# Designing a minibinder against a MurR/RpiR family regulator

The target was a MurR/RpiR family transcriptional regulator from Bacillales, possibly a single domain of it. The binding site centered on its N-terminal helices.

Target sequence: MQSFMKQLVQQRDKLSQLEKQVLNFFIRYPEKIDSLKLEDAAKEMYVSTATISRTCKKLGYQGFQDFKLQLKLYRHDVGDSKHHEPSASLSAHISRYEQDMHEALKRIDENLLKQANSMIKRAKQIEWFGVGHSYSVCLDASKKLIMLGKRSMARTDWDDLRYAALNLTKDDLAIFVSNSGETLNILEYAHLVKKQGTPILSLVGTKHNRLSELSDFVFYTPIKNYYHGEIDMCSRAPFNIFLDLLLLEYGS

Starting minibinder, 89 residues: SRLRRRLQRERRELMEEVVRVMRRLGFSEEAIREAERSSRRAERGSPRAIEEFIWFQREIIRRHRENHGDDDALEYAEFVLLVMKQMVR

Structure prediction before any mutation:
Amino acid sequence: MQSFMKQLVQQRDKLSQLEKQVLNFFIRYPEKIDSLKLEDAAKEMYVSTATISRTCKKLGYQGFQDFKLQLKLYRHDVGDSKHHEPSASLSAHISRYEQDMHEALKRIDENLLKQANSMIKRAKQIEWFGVGHSYSVCLDASKKLIMLGKRSMARTDWDDLRYAALNLTKDDLAIFVSNSGETLNILEYAHLVKKQGTPILSLVGTKHNRLSELSDFVFYTPIKNYYHGEIDMCSRAPFNIFLDLLLLEYGS
Amino acid sequence: SRLRRRLQRERRELMEEVVRVMRRLGFSEEAIREAERSSRRAERGSPRAIEEFIWFQREIIRRHRENHGDDDALEYAEFVLLVMKQMVR
């Protein structure tokens, strides 16, 4: 199996001249592109966003964000002694998962967990707000809280979630799980909860988002989006790890 | 370590790729032998030896371009050297 860098050398011939210039920029300035959004990278390189996206896709990546992650993971692995060589597609998935977990673990410390735990301990009851794939995160943590003696509920029905938001009080806690922090239904529920004066604790996979702005406590860890066609295959494992550690601390 | 052996193998393969391009472009046998010696010194993963290989080959490629004009194979070789520079860190 060939590594990330060897694959780039092998795939270069598929690129147009302009796309080769984009690839050269990626490899020459990896730290710079790590900090750039797609639109800013296009401006920096004097190309369209479509050209950058097409370059990344021709190289076998889902887009610019996916390529940036793989380059970042490779550079981290060169400085780390632990490594393995799965297939190219499998290797990319494993690397993405490992990076997401690494970033989450780096961001968890005792002070963070104590703050979140104090919110849980003060609350009379906890209502979880997560839709789609985030619901499973909410359900799992809610079941653990119930076993630890805390009143807790995670709901799937959108009307049930709306009415739950309307009925919370300042003595309760609302916990939101949203990778983007921009899911419209979630933002509606967060606004309703804010109006009730209920404390808000949120788990998000993006640094700057509207859910975080509404929240009293935020656990942020970067999670890369991944779609298999139209199917959201983004991992929520980093949220599960935070919640597992939080609830271990709560129960002790 | 498995990581160190893998990085050494990949570095060697990329150095061999640069040498193959040099042969295609008709570089002297002296230049090719020097590239091969530098590649063998770098096989054990010494960052200094790898950086010396990269610097030396970039200079030879630069001079070749000045004397014989640009060529897609030279751009390819320069890209391979750029990739190797990222592998040293």
């Amino acid at each position: 199996m060939q590594s990330f860098m060897k694959q780039l050398v092998q795939q270069r011939d598929k690129l147009s001249q302009l796309e080769k210039q984009v690839l050269n920029f990626f490899i020459r300035y990896p730290e710079k592109i790590d900090s750039l959004k797609l639109e800013d990278a296009a401006k920096e390189m004097y190309v369209s966003t479509a050209t950058i996206s097409r370059t990344c896709k021709k190289l076998g990546y889902q887009g610019f964000q996916d390529f940036k992650l793989q380059l970042k993971l490779y550079r981290h692995d060169v400085g780390d002694s632990k490594h393995h060589e799965p297939s190219a597609s499998l290797s990319a998935h494993i690397s993405r998962y490992e990076q997401d977990m690494h970033e989450a673990l780096k961001r968890i410390d005792e002070n963070l967990l104590k703050q979140a735990n104090s919110m849980i301990k003060r609350a009379k009851q906890i209502e979880w707000f997560g839709v789609g794939h985030s619901y499973s995160v909410c359900l799992d943590a809610s079941k653990k809280l119930i076993m630890l003696g805390k009143r807790s509920m995670a709901r799937t029905d959108w009307d049930d979630l709306r009415y739950a938001a309307l009925n919370l009080t300042k003595d309760d806690l609302a916990i939101f799980v949203s990778n983007s922090g921009e899911t419209l239904n979630i933002l509606e529920y967060a606004h309703l909860v804010k109006k009730q004066g209920t404390p808000i604790l949120s788990l998000v996979g993006t640094k700057h988002n509207r859910l975080s702005e509404l929240s009293d406590f935020v656990f942020y860890t970067p999670i890369k989006n991944y779609y298999h066609g139209e199917i959201d295959m983004c991992s929520r494992a980093p949220f599960n790890i935070f919640l597992d550690l939080l609830l271990l601390e709560y129960g002790s | 370590s498995r990581l160190r052996r893998r990085l050494q193998r990949e570095r060697r393969e990329l150095m061999e790729e640069v040498v193959r391009v040099m042969r295609r472009l008709g570089f002297s046998e002296e230049a090719i032998r020097e590239a091969e010696r530098s590649s063998r010194r770098a096989e054990r993963g010494s960052p200094r030896a790898i950086e010396e290989f990269i610097w030396f080959q970039r200079e030879i490629i630069r001079r070749h371009r000045e004397n014989h004009g640009d060529d897609d194979a030279l751009e390819y070789a320069e890209f391979v050297l750029l990739v190797m520079k990222q592998m040293v860190r």

All complexes were computer models, so every structure and binding outcome here is a prediction, not a measurement.

The starting binder engaged the target through two helices. On helix 1, E10 hydrogen-bonded to target S3, E13 formed a salt bridge with target K6, and L14 lay against target K6 and V9. On helix 4, F79, L82, V83 and M87 covered a largely hydrophobic patch that included target M5, L8, V9, L23 and I27. Each variant was made from the best design so far, called the parent sequence.

## 1. Positions 79 and 89

Changing F to Y at position 79 and R to M at position 89 was predicted to be damaging. Binder F79 had nestled among target L8, V9, R12, L23 and I27, while binder R89 only grazed target V78. The variant could not be placed reliably. Burying a tyrosine hydroxyl may have been costly, but the two mutations were not separated.

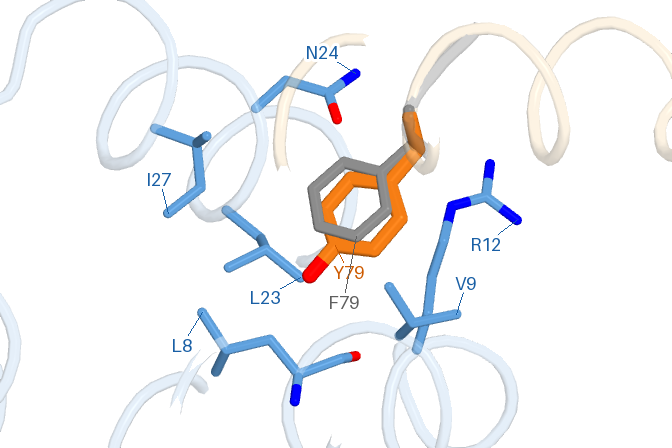
F to Y at position 79, with the old side chain gray, the new one orange, and target L8, V9, R12, L23, N24 and I27 blue. The close-ups each come from a single predicted structure, whose polar contacts are dashed; the description keeps to bonds found in a majority of the models.

## 2. Position 6

R to M at position 6 gave a predicted gain and was carried forward. On helix 1, the arginine had scarcely reached target S3, whereas methionine rested against both Q2 and S3 of the target. An uncharged, flexible side chain probably suited the target's N-terminus better. Elsewhere, binder Q86 stopped packing against target I27.

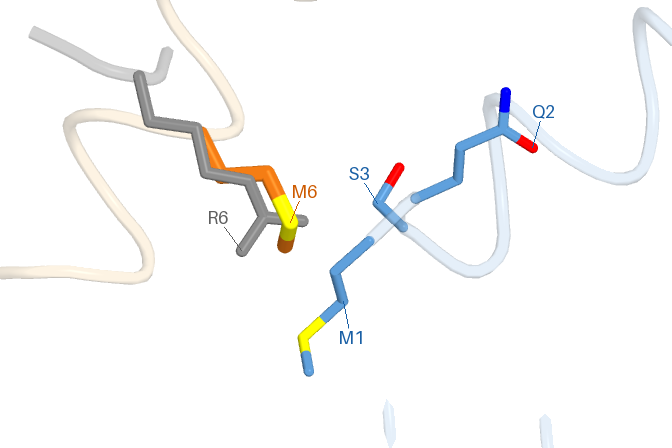
R to M at position 6, beside target M1, Q2 and S3.

## 3. Position 79

With F to P at position 79, the design was predicted to bind far worse. The ring that had filled the patch around target V9, L23 and I27 was gone, and no dependable binding mode emerged. Proline also lacks a backbone NH, so it may have distorted helix 4.

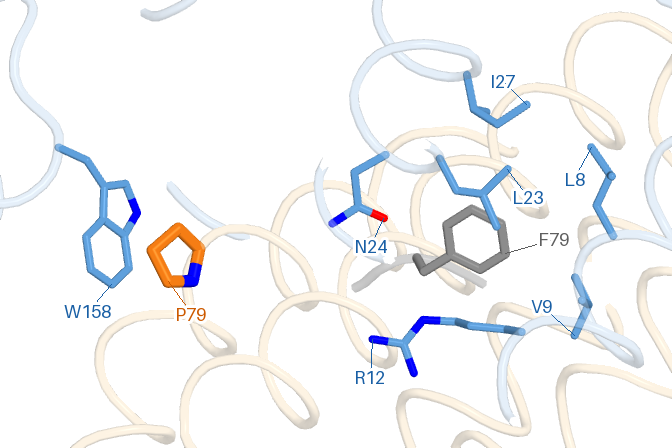
F to P at position 79, among target L8, V9, R12, L23 and I27.

## 4. Positions 56 and 82

F to L at position 56 with L to Q at position 82 was predicted to be tolerated, and the parent sequence stayed in place. Binder position 56 lost its contact with target L184. Glutamine at 82 met target I27 and R28, where leucine in the parent sequence met only R28. The effects may have been small or may have cancelled as the binder shifted.

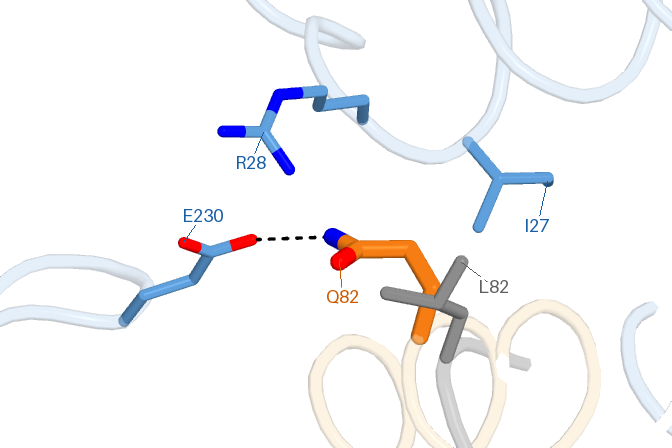
L to Q at position 82, near target I27, R28 and E230.

## 5. Position 59

E to D at position 59 made no real predicted difference and was not kept. Neither acid held a consistent contact with the target, although the binder's placement changed. Shortening this helix 3 side chain while preserving its charge presumably disturbed little.

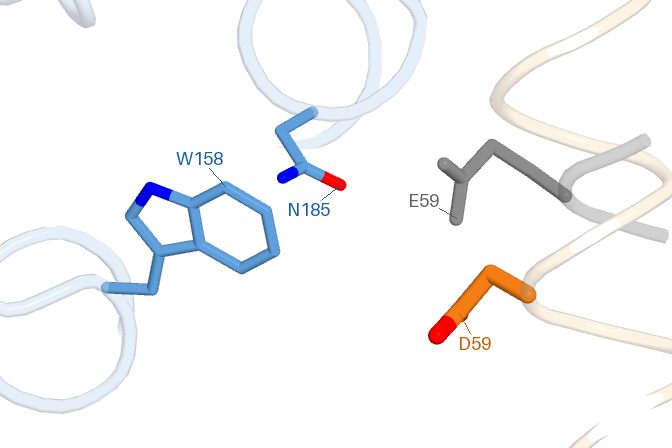
E to D at position 59, with target W158 and N185.

## 6. Positions 47 and 83

The variant with P to N at position 47 and V to A at position 83 was inferior by the score. Valine had touched target M5 and V9, but alanine reached only M5. The new asparagine brushed target K82, where proline had made no lasting contact. The binder also moved, and its E10 traded a hydrogen bond to the backbone of target S3 for one to target F4. Reduced hydrophobic bulk at 83 was a plausible but unisolated cause.

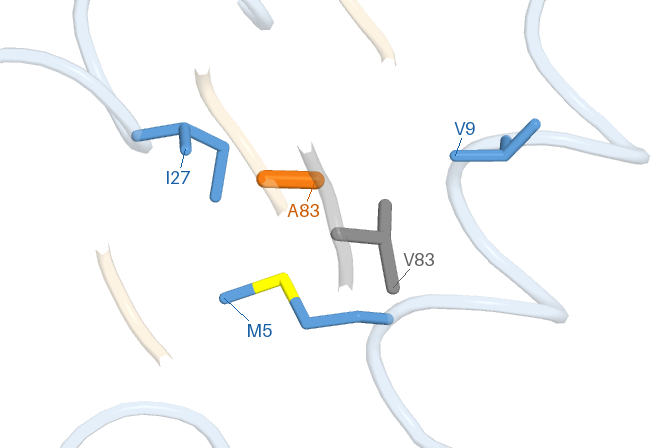
V to A at position 83, facing target M5, V9 and I27.

## 7. Positions 56 and 87

Combining F to W at position 56 with M to F at position 87 produced a large predicted loss. Binder F56 had leaned on target L184, and binder M87 on target M5. The variant's placement was too uncertain to assign new contacts. Either larger ring could have crowded the interface.

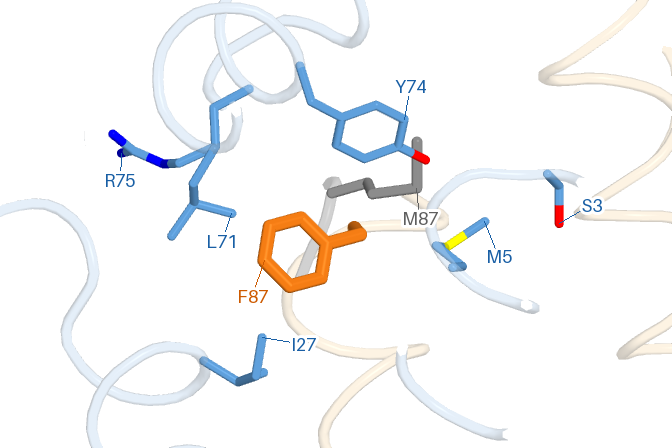
M to F at position 87, with target S3, M5, I27, L71, Y74 and R75.

## 8. Position 10

E to R at position 10 was predicted to be damaging. The glutamate had hydrogen-bonded to both the backbone and side chain of target S3 while lying against target K6. With arginine, no reliable complex was found. Reversing the charge likely removed needed hydrogen-bond acceptors and set a positive group beside the lysine.

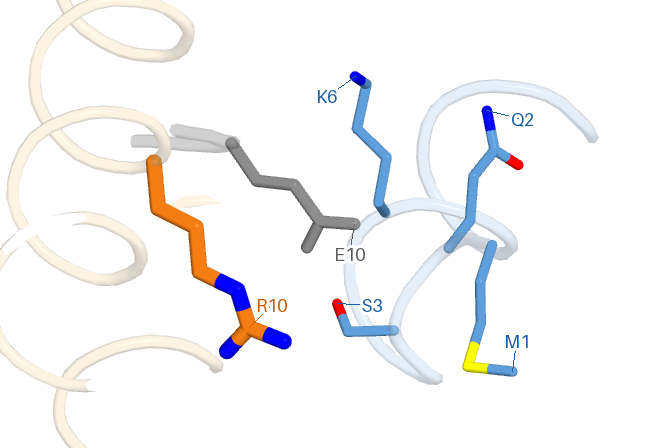
E to R at position 10, next to target M1, Q2, S3 and K6.

## 9. Position 34

After E to F at position 34, the design was predicted to bind much worse. This helix 2 glutamate had no stable target contact, and the variant had no trustworthy placement, so the contacts did not explain the result.

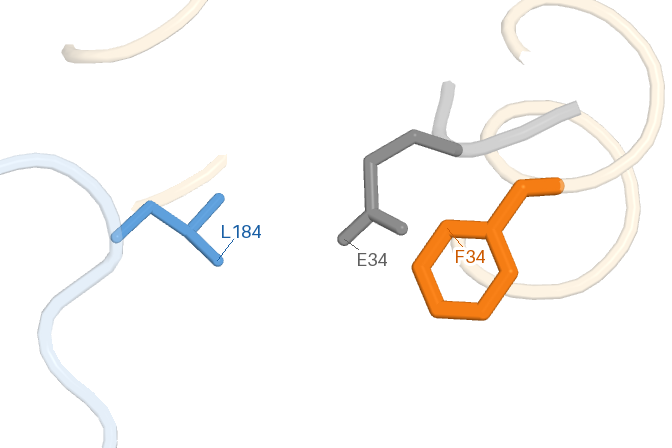
E to F at position 34, with target L184.

## 10. Positions 70 and 83

D to N at position 70 together with V to I at position 83 was predicted to be advantageous, and both entered the parent sequence. Loop position 70 had no regular target contact before or after. Isoleucine kept valine's contacts with target M5 and V9 and added L8 and I27, while the binder shifted and its F79 left target I27. Fuller packing by the extra carbon was a reasonable explanation, though the loop mutation may have contributed.

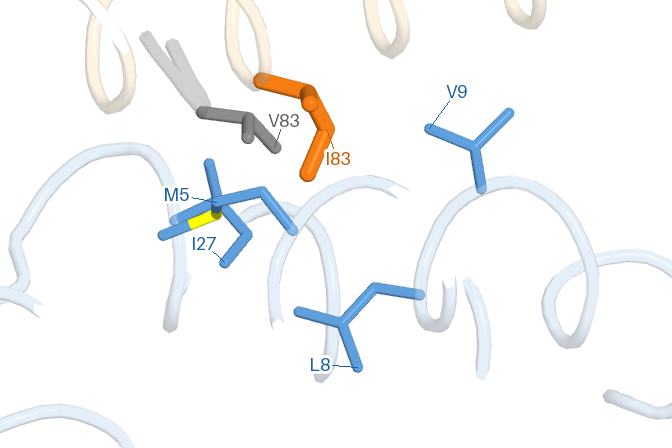
V to I at position 83, among target M5, L8, V9 and I27.

## 11. Position 89

R to W at position 89 brought a large predicted gain and was retained. At the binder's C-terminus, arginine had only skimmed target V78, G79, D80 and K82. Tryptophan settled against target V78 as the binder repositioned. Its broad ring probably covered this nonpolar side chain better than a mobile, charged group could.

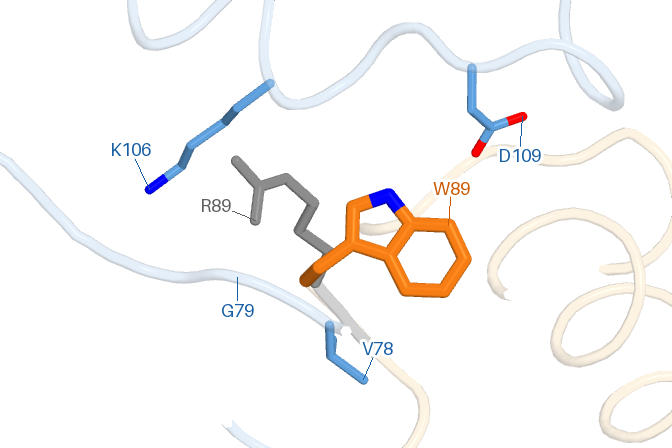
R to W at position 89, with target V78, G79, K106 and D109.

## 12. Position 14

L to Q at position 14 was far inferior by the score. Leucine had sat against target K6 and V9, and the glutamine variant could not be positioned with confidence. A polar amide was presumably a poor partner for the valine and the lysine's hydrocarbon stem.

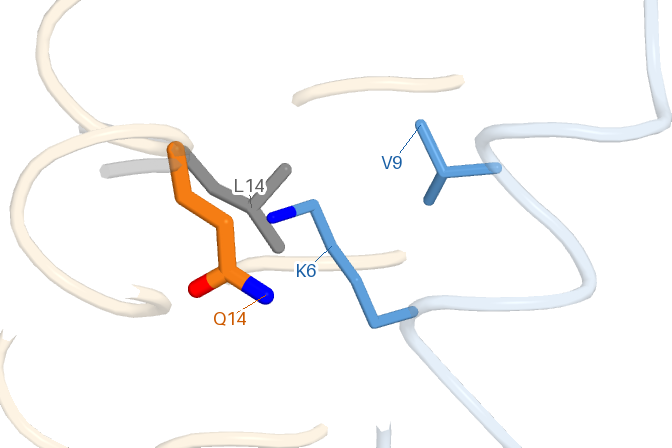
L to Q at position 14, opposite target K6 and V9.

## 13. Positions 10 and 79

Pairing E to K at position 10 with F to Y at position 79 was predicted to be severely damaging. Binder E10 had supplied hydrogen bonds to target S3, and binder F79 had contacted target L8, V9, R12 and L23. No credible arrangement remained. A positive charge near target K6 and a buried hydroxyl could both have hurt, consistent with variants 8 and 1, but their shares were unknown.

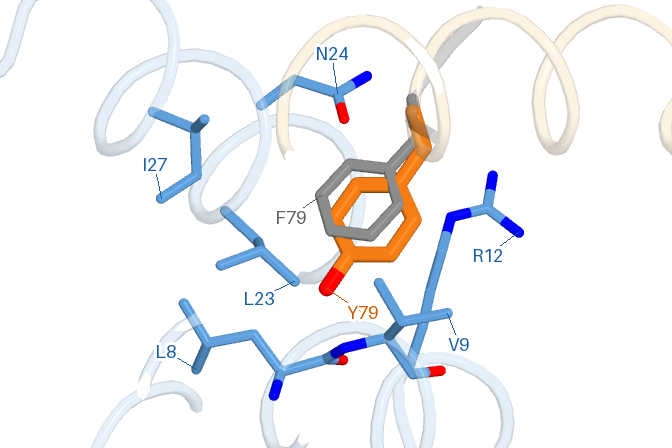
F to Y at position 79, with target L8, V9, R12, L23, N24 and I27.

## 14. Position 7

L to W at position 7 led to a predicted loss. Leucine had lightly touched target S3, Y74 and V78, whereas tryptophan pressed against target D77, V78 and S81. The binder shifted, and although its L82 gained target I27, its L3 lost target D77 and V78 and its Q86 lost a backbone hydrogen bond to target Y74. The ring seemed to make its contacts at the expense of existing ones.

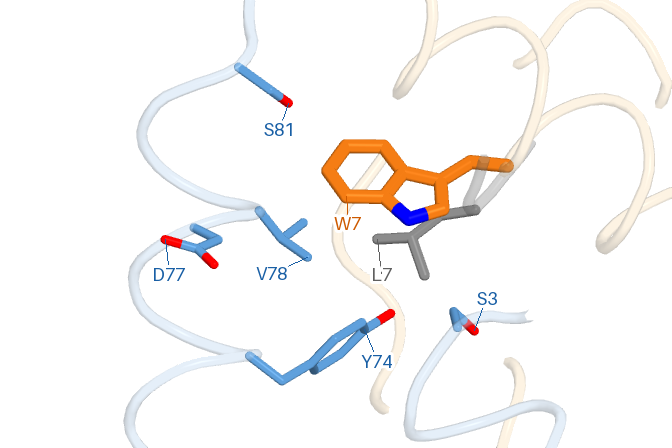
L to W at position 7, near target S3, Y74, D77, V78 and S81.

## 15. Positions 82 and 88

The variant carrying L to I at position 82 and V to I at position 88 was superior by the score and became the parent sequence. Binder position 82 added target I27 to its contact with target R28, while position 88 still only grazed target V78. With a shift in placement, binder F79 regained target I27 but lost L8, and binder M87 reached target K6. Helix 4 may have fitted more snugly, though neither mutation could be credited alone.

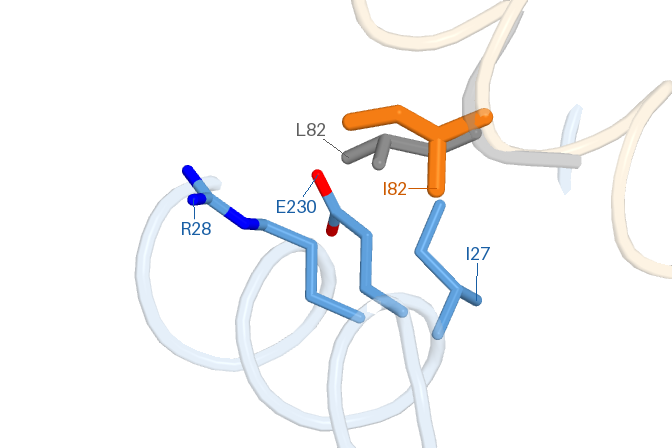
L to I at position 82, beside target I27, R28 and E230.

## 16. Positions 56 and 83

F to I at position 56 plus I to A at position 83 caused a large predicted loss. Neither residue at 56 had a persistent target contact. Binder I83 had fitted against target M5, L8, V9 and I27, whereas alanine hardly reached M5, V9 and I27. Binder L14 also lost target V9 and binder M87 lost target K6, though binder L7 gained target V78. As in variant 6, an underfilled hydrophobic patch was the likelier cause.

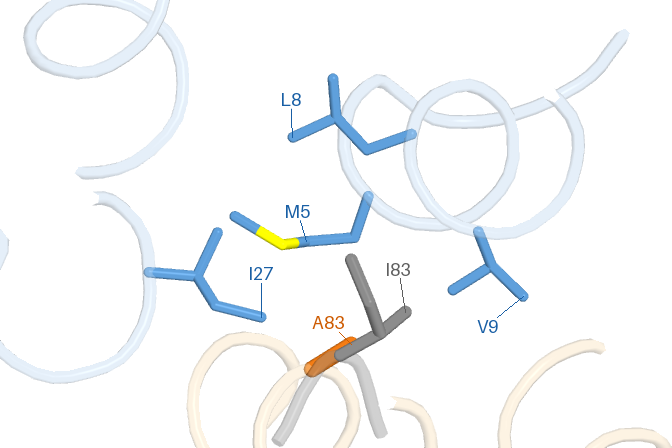
I to A at position 83, facing target M5, L8, V9 and I27.

## 17. Position 48

R to E at position 48 was predicted to be tolerated but was not adopted. Arginine had contacted target N179 and N225 and formed a salt bridge with target D232, while sitting near the positive target R236. Glutamate kept only N225. Elsewhere, binder R4 gained a hydrogen bond to the backbone of target V78, and binder F56 met target L184. These additions and relief from repulsion may have offset the lost salt bridge.

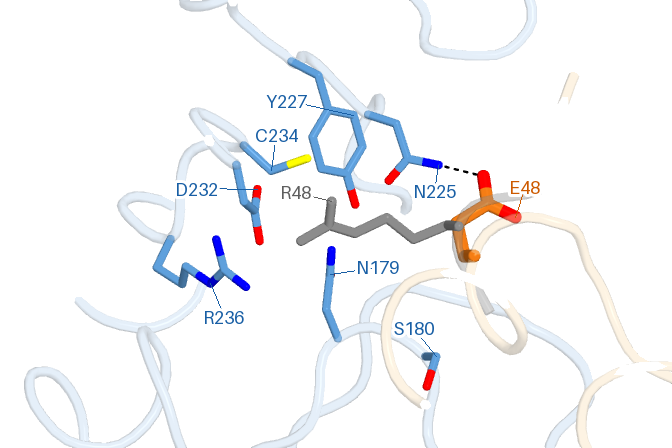
R to E at position 48, with target N179, N225, D232 and R236.

## The overall best design

Final sequence, from variant 15: SRLRRMLQRERRELMEEVVRVMRRLGFSEEAIREAERSSRRAERGSPRAIEEFIWFQREIIRRHRENHGNDDALEYAEFVLIIMKQMIW

This design differed from the start at M6, N70, I82, I83, I88 and W89. It was predicted to bind far better than the starting binder, with a confidently modeled interface. Alongside helices 1 and 4, its helix 3 engaged target residues including W158, S180, Y227 and E230.

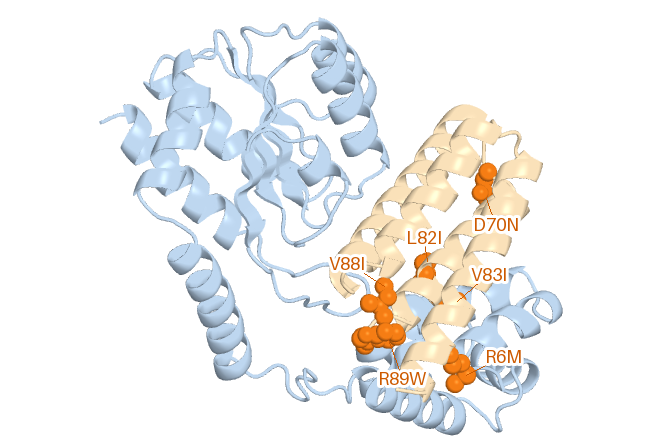
The final complex, with the target pale blue, the binder pale orange, and side chains that differ from the start as orange spheres.

## What this target wants from a binder

The predictions favored a closely fitted hydrophobic face on helix 4, laid over target M5, L8, V9, L23 and I27. That meant phenylalanine at binder position 79, isoleucine at 82 and 83, and methionine at 87, although the evidence for the last three came from paired mutations. On helix 1, they favored glutamate at 10 to accept hydrogen bonds from target S3, leucine at 14 against target V9, and methionine at 6 along the target's N-terminus. Tryptophan at binder position 89, against target V78, gave the clearest predicted gain from a single mutation.

The predictions disfavored a positive charge at binder position 10, a polar amide at 14, proline at 79 and, for unclear reasons, phenylalanine at 34. Every paired variant with tyrosine at 79 or alanine at 83 also fared worse. Added bulk was not favored everywhere: tryptophan at 7 appeared to displace its neighbors' contacts, and larger rings at 56 and 87 together gave a large predicted loss.